# A nanobody against a Nannocystis DUF4180 domain-containing protein

Target: MTAPQLRQIGATQILVLPDTGPSIGTVDDAIQLIGDASGSGADTVVIPVARLHSDFLVLRTRMAGEFTQKFVIYQRRLVLLGDLSLALIDSDALRDYVREANRGDSVWFFADWPELERRLAGDPG

Starting nanobody: QVQLVESGGGLVQAGGSLRLSCAASESLSSIYDIGWFRQAPGPEREFVATINLGLSKLYYRNSVKGRFTISRDNAKNTVYLQMNNMKPEDTAVYYCAALIRTGYSWGDVYVYWGQGTQVTVSS

Residues are numbered sequentially along each chain, not by an antibody scheme, and all mutations are in the binder. Every structure and every judgment about binding here is computed, not measured.

The site includes the target's helical residues Ser85, Leu86, Leu88 and Ile89, a strand carrying Phe109 and Phe110, and charged residues such as Asp83, Arg95 and Glu115. The binder meets it with CDR3, CDR1 and several framework aromatics. Each round is compared with the reference, the best design so far.

## The CDR3 loop

Round 1. Binder Leu99 rests against target Ser85, Leu88 and Ile89, while binder Gly107 grazes target Val98, Arg99 and Asn102. Should Leu99Gln/Gly107Val be considered a gain-of-binding variant?

Prediction: No, it loses heavily. No reliable binding pose emerges. A polar amide may suit the greasy patch poorly, or valine may crowd the loop.

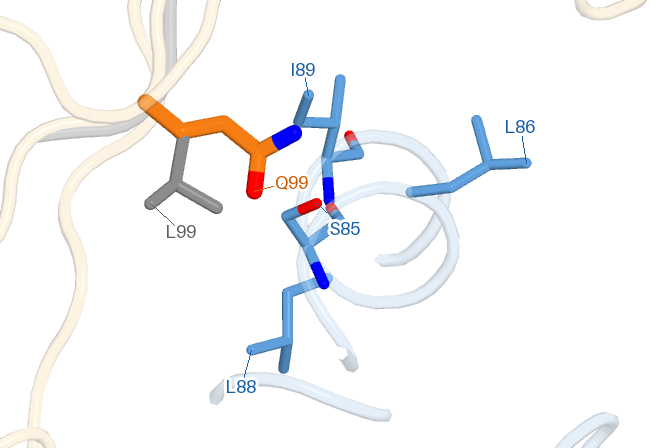
Leu99Gln overlaid on the reference pose, with the old side chain gray, the new one orange and target Ser85, Leu86, Leu88 and Ile89 blue. Each close-up shows one of several predicted models, with close polar atoms joined by dashes; a bond that most other predictions lack is treated as absent in the text.

Round 2. Binder Trp106 lies against target Asp83, Leu84, Ser85, Leu88, Phe109, Phe110 and Ala111, and hydrogen-bonds to the target backbone at Gly82, Phe109 and Phe110. After Leu99Ala/Trp106Leu, which also trims the leucine on the helix, does the binder bind more or less avidly?

Prediction: Far less avidly, it seems. The binder cannot be placed with confidence. Shrinking both side chains probably removes too much buried surface.

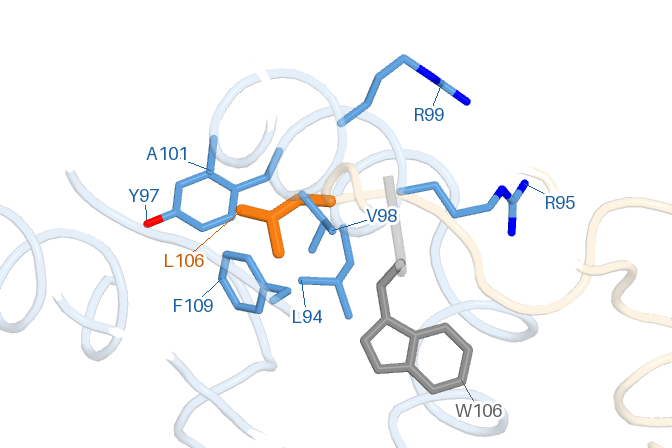
Trp106Leu overlaid on the reference pose, with target residues including Arg95, Val98 and Phe109.

Round 3. Suppose we enlarge both the helix-facing Leu99 and the lightly touching Gly107 of the binder. Does it bind better with Leu99Tyr/Gly107Leu?

Prediction: No, much worse. Again there is no convincing complex, perhaps because one or both positions lack room.

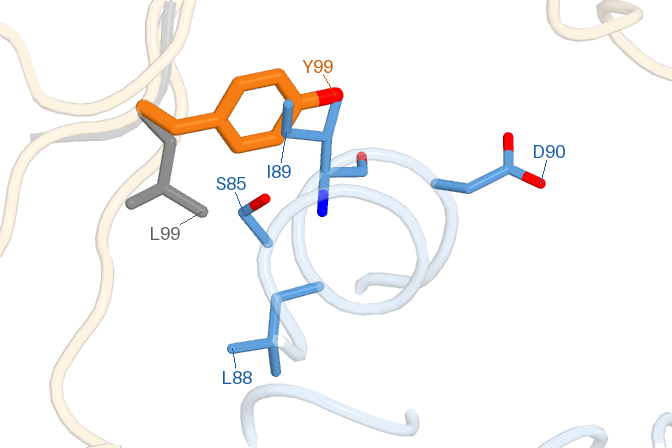
Leu99Tyr overlaid on the reference pose, beside target Ser85, Leu88, Ile89 and Asp90.

Round 4. Binder Val109 leans on target Arg95. Would you rate Val109Ala as positive, negative or null for affinity?

Prediction: Positive, most likely. The alanine's backbone hydrogen-bonds to target Arg99, although binder Phe37 leaves target Asp90 and binder Tyr104 leaves target Glu115 and Gly125. A smaller side chain may let the loop settle differently. This variant becomes the reference.

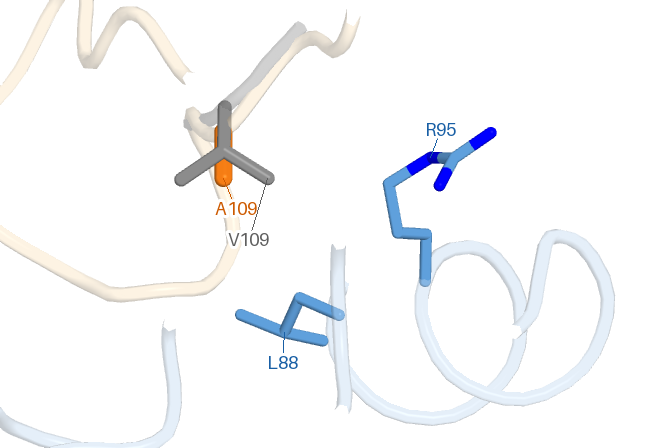
Val109Ala beside target Leu88 and Arg95.

Round 5. Binder Gly103 has no lasting contact with the target. Relative to the reference, would Gly103Ser be expected to raise or lower binding?

Prediction: Lower it sharply, most likely. No dependable pose remains. Contacts do not explain this, though the loop may need a backbone shape that glycine adopts most easily.

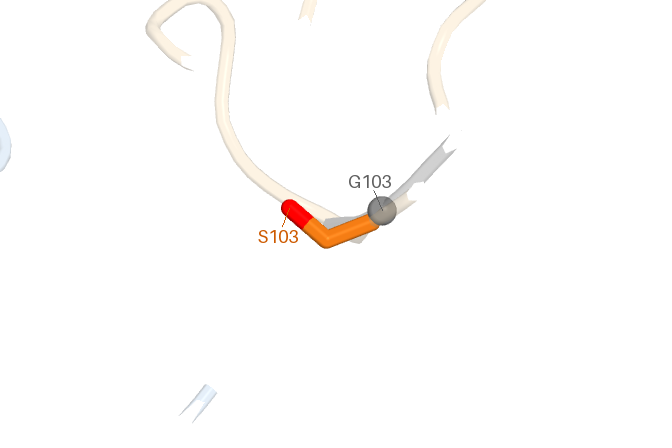
Gly103Ser, with no target residue near enough to draw.

Round 6. Binder Asp108 also lacks a steady partner on the target. Should Asp108Asn count as a gain-of-binding variant?

Prediction: No, it loses binding. Yet the asparagine hydrogen-bonds to the backbone of target Gly125, and binder Tyr104 regains target Glu115. These added contacts leave the loss unexplained.

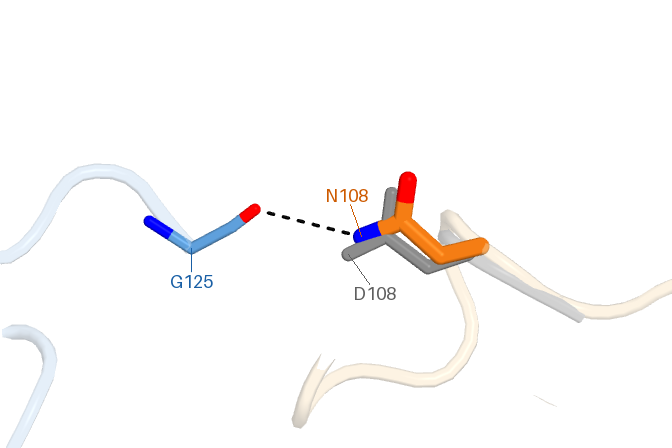
Asp108Asn beside target Gly125.

## CDR2 and the middle of CDR3

Round 7. Binder Leu55, in CDR2, does not consistently touch the target. After Leu55Gly, does the binder bind more or less avidly?

Prediction: Much less avidly, it seems. Its placement becomes uncertain. No lost contact accounts for that, but glycine might make CDR2 too flexible.

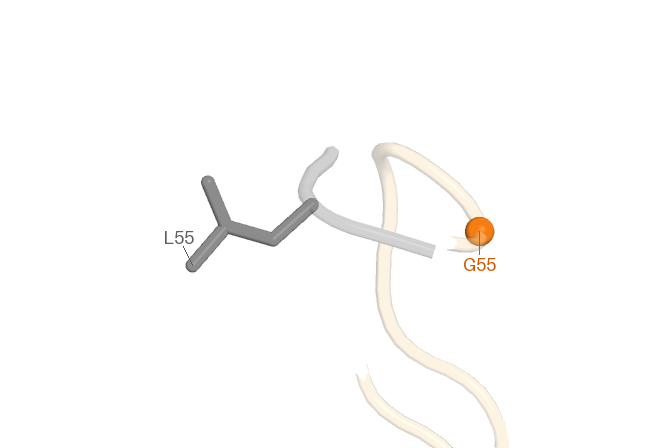
Leu55Gly overlaid on the reference pose, with no target residue near enough to draw.

Round 8. Neither Gly103 nor Asp108 of the binder holds the target steadily. Is binding better with the pair Gly103Ser/Asp108Asn?

Prediction: No, far worse. As with the serine alone, no reliable pose appears, so the asparagine apparently offers no rescue.

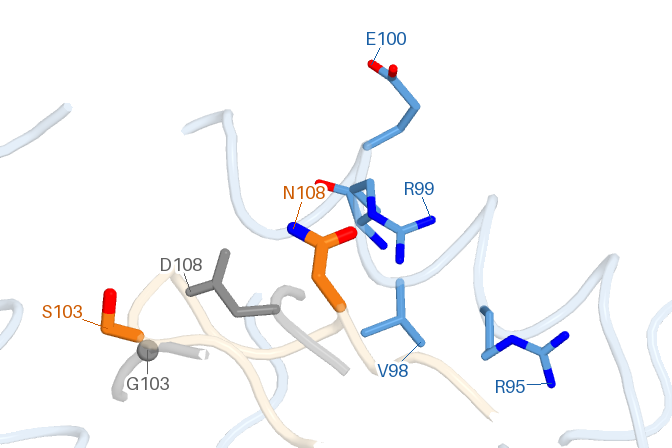
Gly103Ser/Asp108Asn overlaid on the reference pose, with target Arg95, Val98, Arg99 and Glu100.

Round 9. In the reference, the backbone of binder Gly107 hydrogen-bonds to target Arg99. Is Gly107Trp positive, negative or null for affinity?

Prediction: Strongly negative, most likely. The complex is no longer well defined. This position may need glycine's small size or flexibility, which would also fit the valine and leucine variants of rounds 1 and 3.

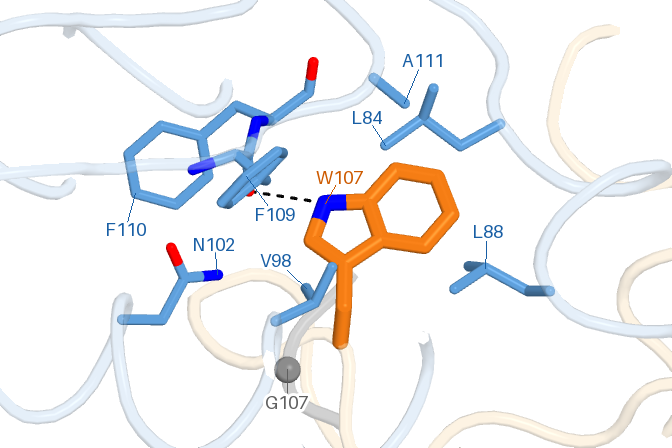
Gly107Trp with target residues including Leu84, Leu88, Val98 and Phe109.

Round 10. Binder Trp106 spans the target's helix and strand, while binder Tyr110 only brushes target Arg99. Would Trp106Leu/Tyr110Lys be expected to raise or lower binding?

Prediction: Lower it greatly, most likely. Leucine reaches only target Leu84, Phe110 and Ala111, without the backbone hydrogen bonds, and lysine finds no steady partner. CDR2 gains contacts with target Asp83 and Ser85, but binder Tyr32, Tyr104 and Ser105 lose packing. The missing tryptophan is a plausible cause, though it is not tested alone.

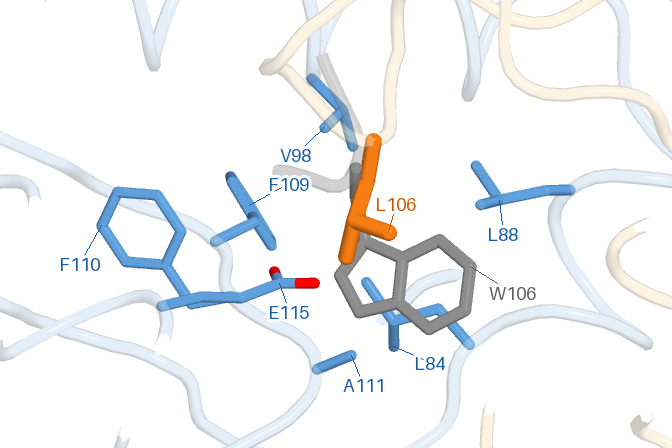
Trp106Leu with target residues including Leu84, Phe109, Phe110 and Ala111.

Round 11. Binder Tyr104 lies against target Arg118, two residues before the extensively packed tryptophan. Should Tyr104Gln/Trp106Asn be considered a gain-of-binding variant?

Prediction: No, it loses badly. No trustworthy pose is found. Smaller polar amides probably cannot replace the broad faces of aromatic rings.

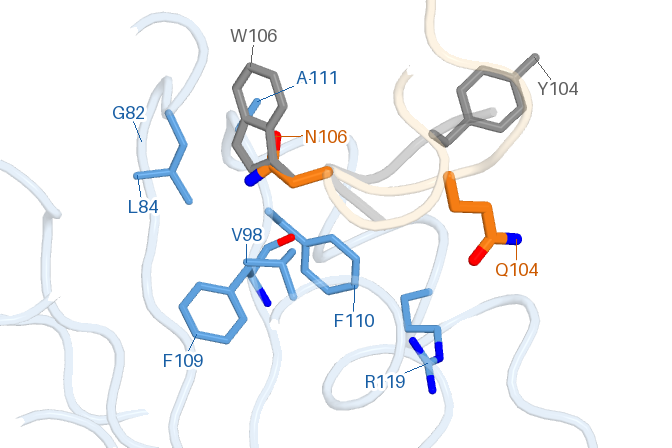
Tyr104Gln/Trp106Asn with target residues including Gly82, Leu84, Phe110 and Arg119.

Round 12. Binder Trp106 hydrogen-bonds to the target's strand, and binder Ala109 to target Arg99. After Trp106Phe/Ala109Phe, does the binder bind more or less avidly?

Prediction: Far less avidly, it seems. It finds no clear pose. Phenylalanine lacks tryptophan's reach and ring NH, and it may be too bulky at 109. The reference still carries only Val109Ala.

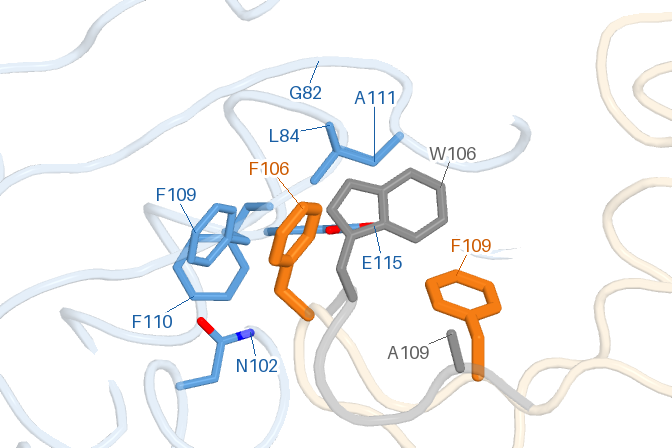
Trp106Phe/Ala109Phe overlaid on the reference pose, with target residues including Gly82, Leu84, Phe109 and Phe110.

## CDR1 and the flanks of CDR3

Round 13. Binder Asp33 touches and hydrogen-bonds to target Ser85, while binder Asp108 remains unengaged. Does the binder bind better with Asp33His/Asp108Asn?

Prediction: Yes, better. Histidine keeps those contacts and extends to target Leu86 and Ile89. The asparagine bonds to the backbone of target Gly125, and binder Asn52 and Leu55 engage target Asp83.

Since Asp108Asn alone does worse against the same reference, histidine probably drives the gain. Its ring covers more of the helix, and it replaces a negative charge that lies near target Asp83 in the starting design. Both mutations enter the reference.

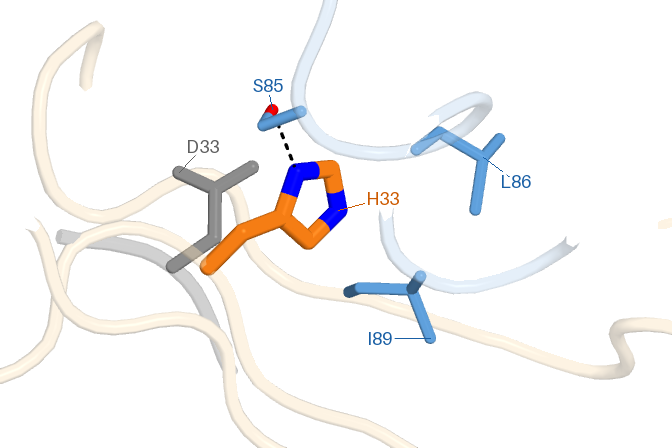
Asp33His beside target Ser85, Leu86 and Ile89.

Round 14. Binder Tyr32 rests on target Ser85. Binder Tyr104 now meets target Glu115, Arg118 and Gly125, hydrogen-bonding to the arginine. How would you rate Tyr32His/Tyr104Val for affinity: positive, negative or null?

Prediction: Negative, most likely. Histidine only skims target Asp83 and Ser85, and valine scarcely reaches target Phe110 and Glu115. Binder Leu55 and Asn108 also lose their new contacts. One or both replacements are probably too short, and the tyrosines stay.

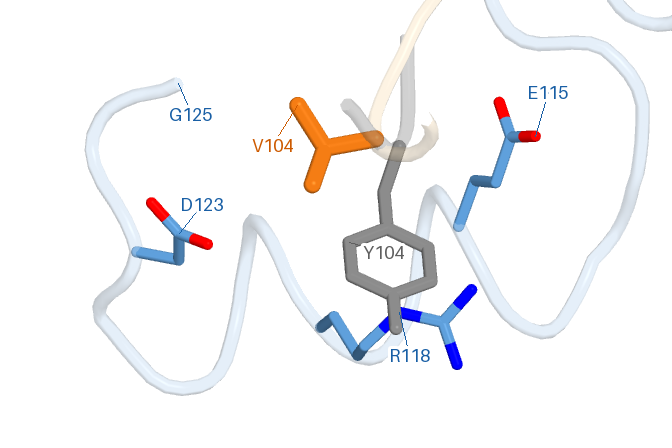
Tyr104Val with target Glu115, Arg118, Asp123 and Gly125.

Round 15. Binder Ala109 now only grazes target Leu88, Arg95 and Arg99, and binder Tyr110 brushes that same Arg99. Relative to the reference, would Ala109Val/Tyr110Lys raise or lower binding?

Prediction: Raise it, most likely. Valine again leans on target Arg95, binder Phe37 recovers target Asp90, and lysine makes no steady contact. Round 4 favors alanine, so either the preference at 109 depends on its neighbors or lysine helps indirectly. Both mutations are kept.

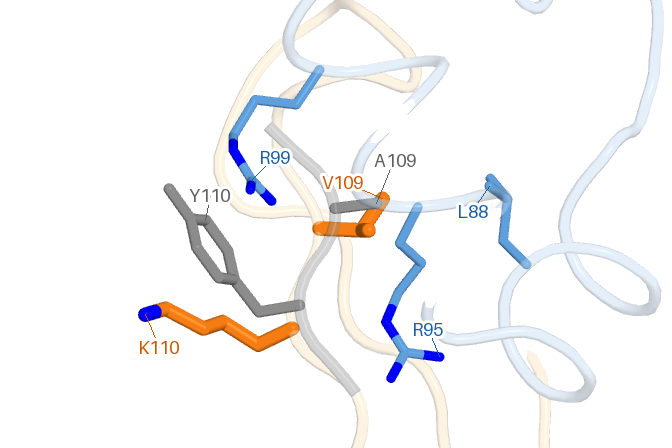
Ala109Val/Tyr110Lys beside target Leu88, Arg95 and Arg99.

## The whole interface

The best design overall: QVQLVESGGGLVQAGGSLRLSCAASESLSSIYHIGWFRQAPGPEREFVATINLGLSKLYYRNSVKGRFTISRDNAKNTVYLQMNNMKPEDTAVYYCAALIRTGYSWGNVKVYWGQGTQVTVSS

It carries Asp33His/Asp108Asn/Tyr110Lys, with valine restored at 109. Its interface is confidently modelled, and it is predicted to bind far better than the starting design.

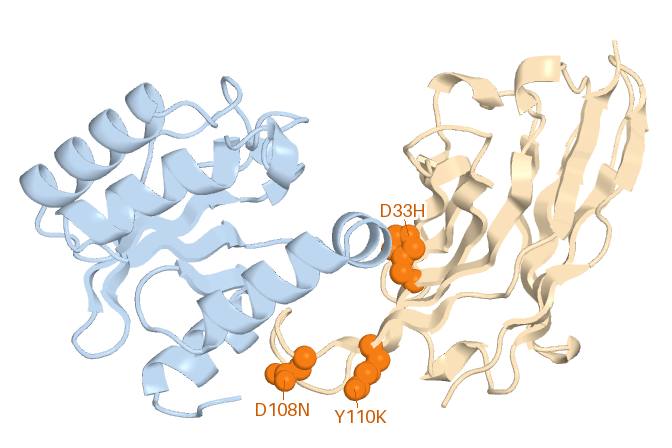
The final complex, with the target pale blue, the binder pale orange and the side chains that differ from the start as orange spheres.

So what does this target want? The predictions favor tryptophan at binder 106, where it combines broad packing with hydrogen bonds to the target backbone. Every variant replacing it fares far worse, though each carries a second mutation.

Over target Leu86, Leu88 and Ile89, the favored designs keep a hydrophobic surface made of binder Phe37, Phe47, Leu99, Val111 and Trp113. Beside it, binder His33 supplies a ring that both packs and hydrogen-bonds, with binder Tyr32 and Asn52 also meeting target Ser85. Elsewhere, binder Tyr104 has the length to reach target Arg118, while binder Arg101 and Glu44 form salt bridges with target Glu115 and Arg60, respectively.

The predictions discourage shrinking the binder's contacting aromatics at 32, 104 and 106, replacing its glycines at 103 and 107, or reducing its Leu55 to glycine. Even a residue that hardly touches the target may be holding a loop in the shape the site requires.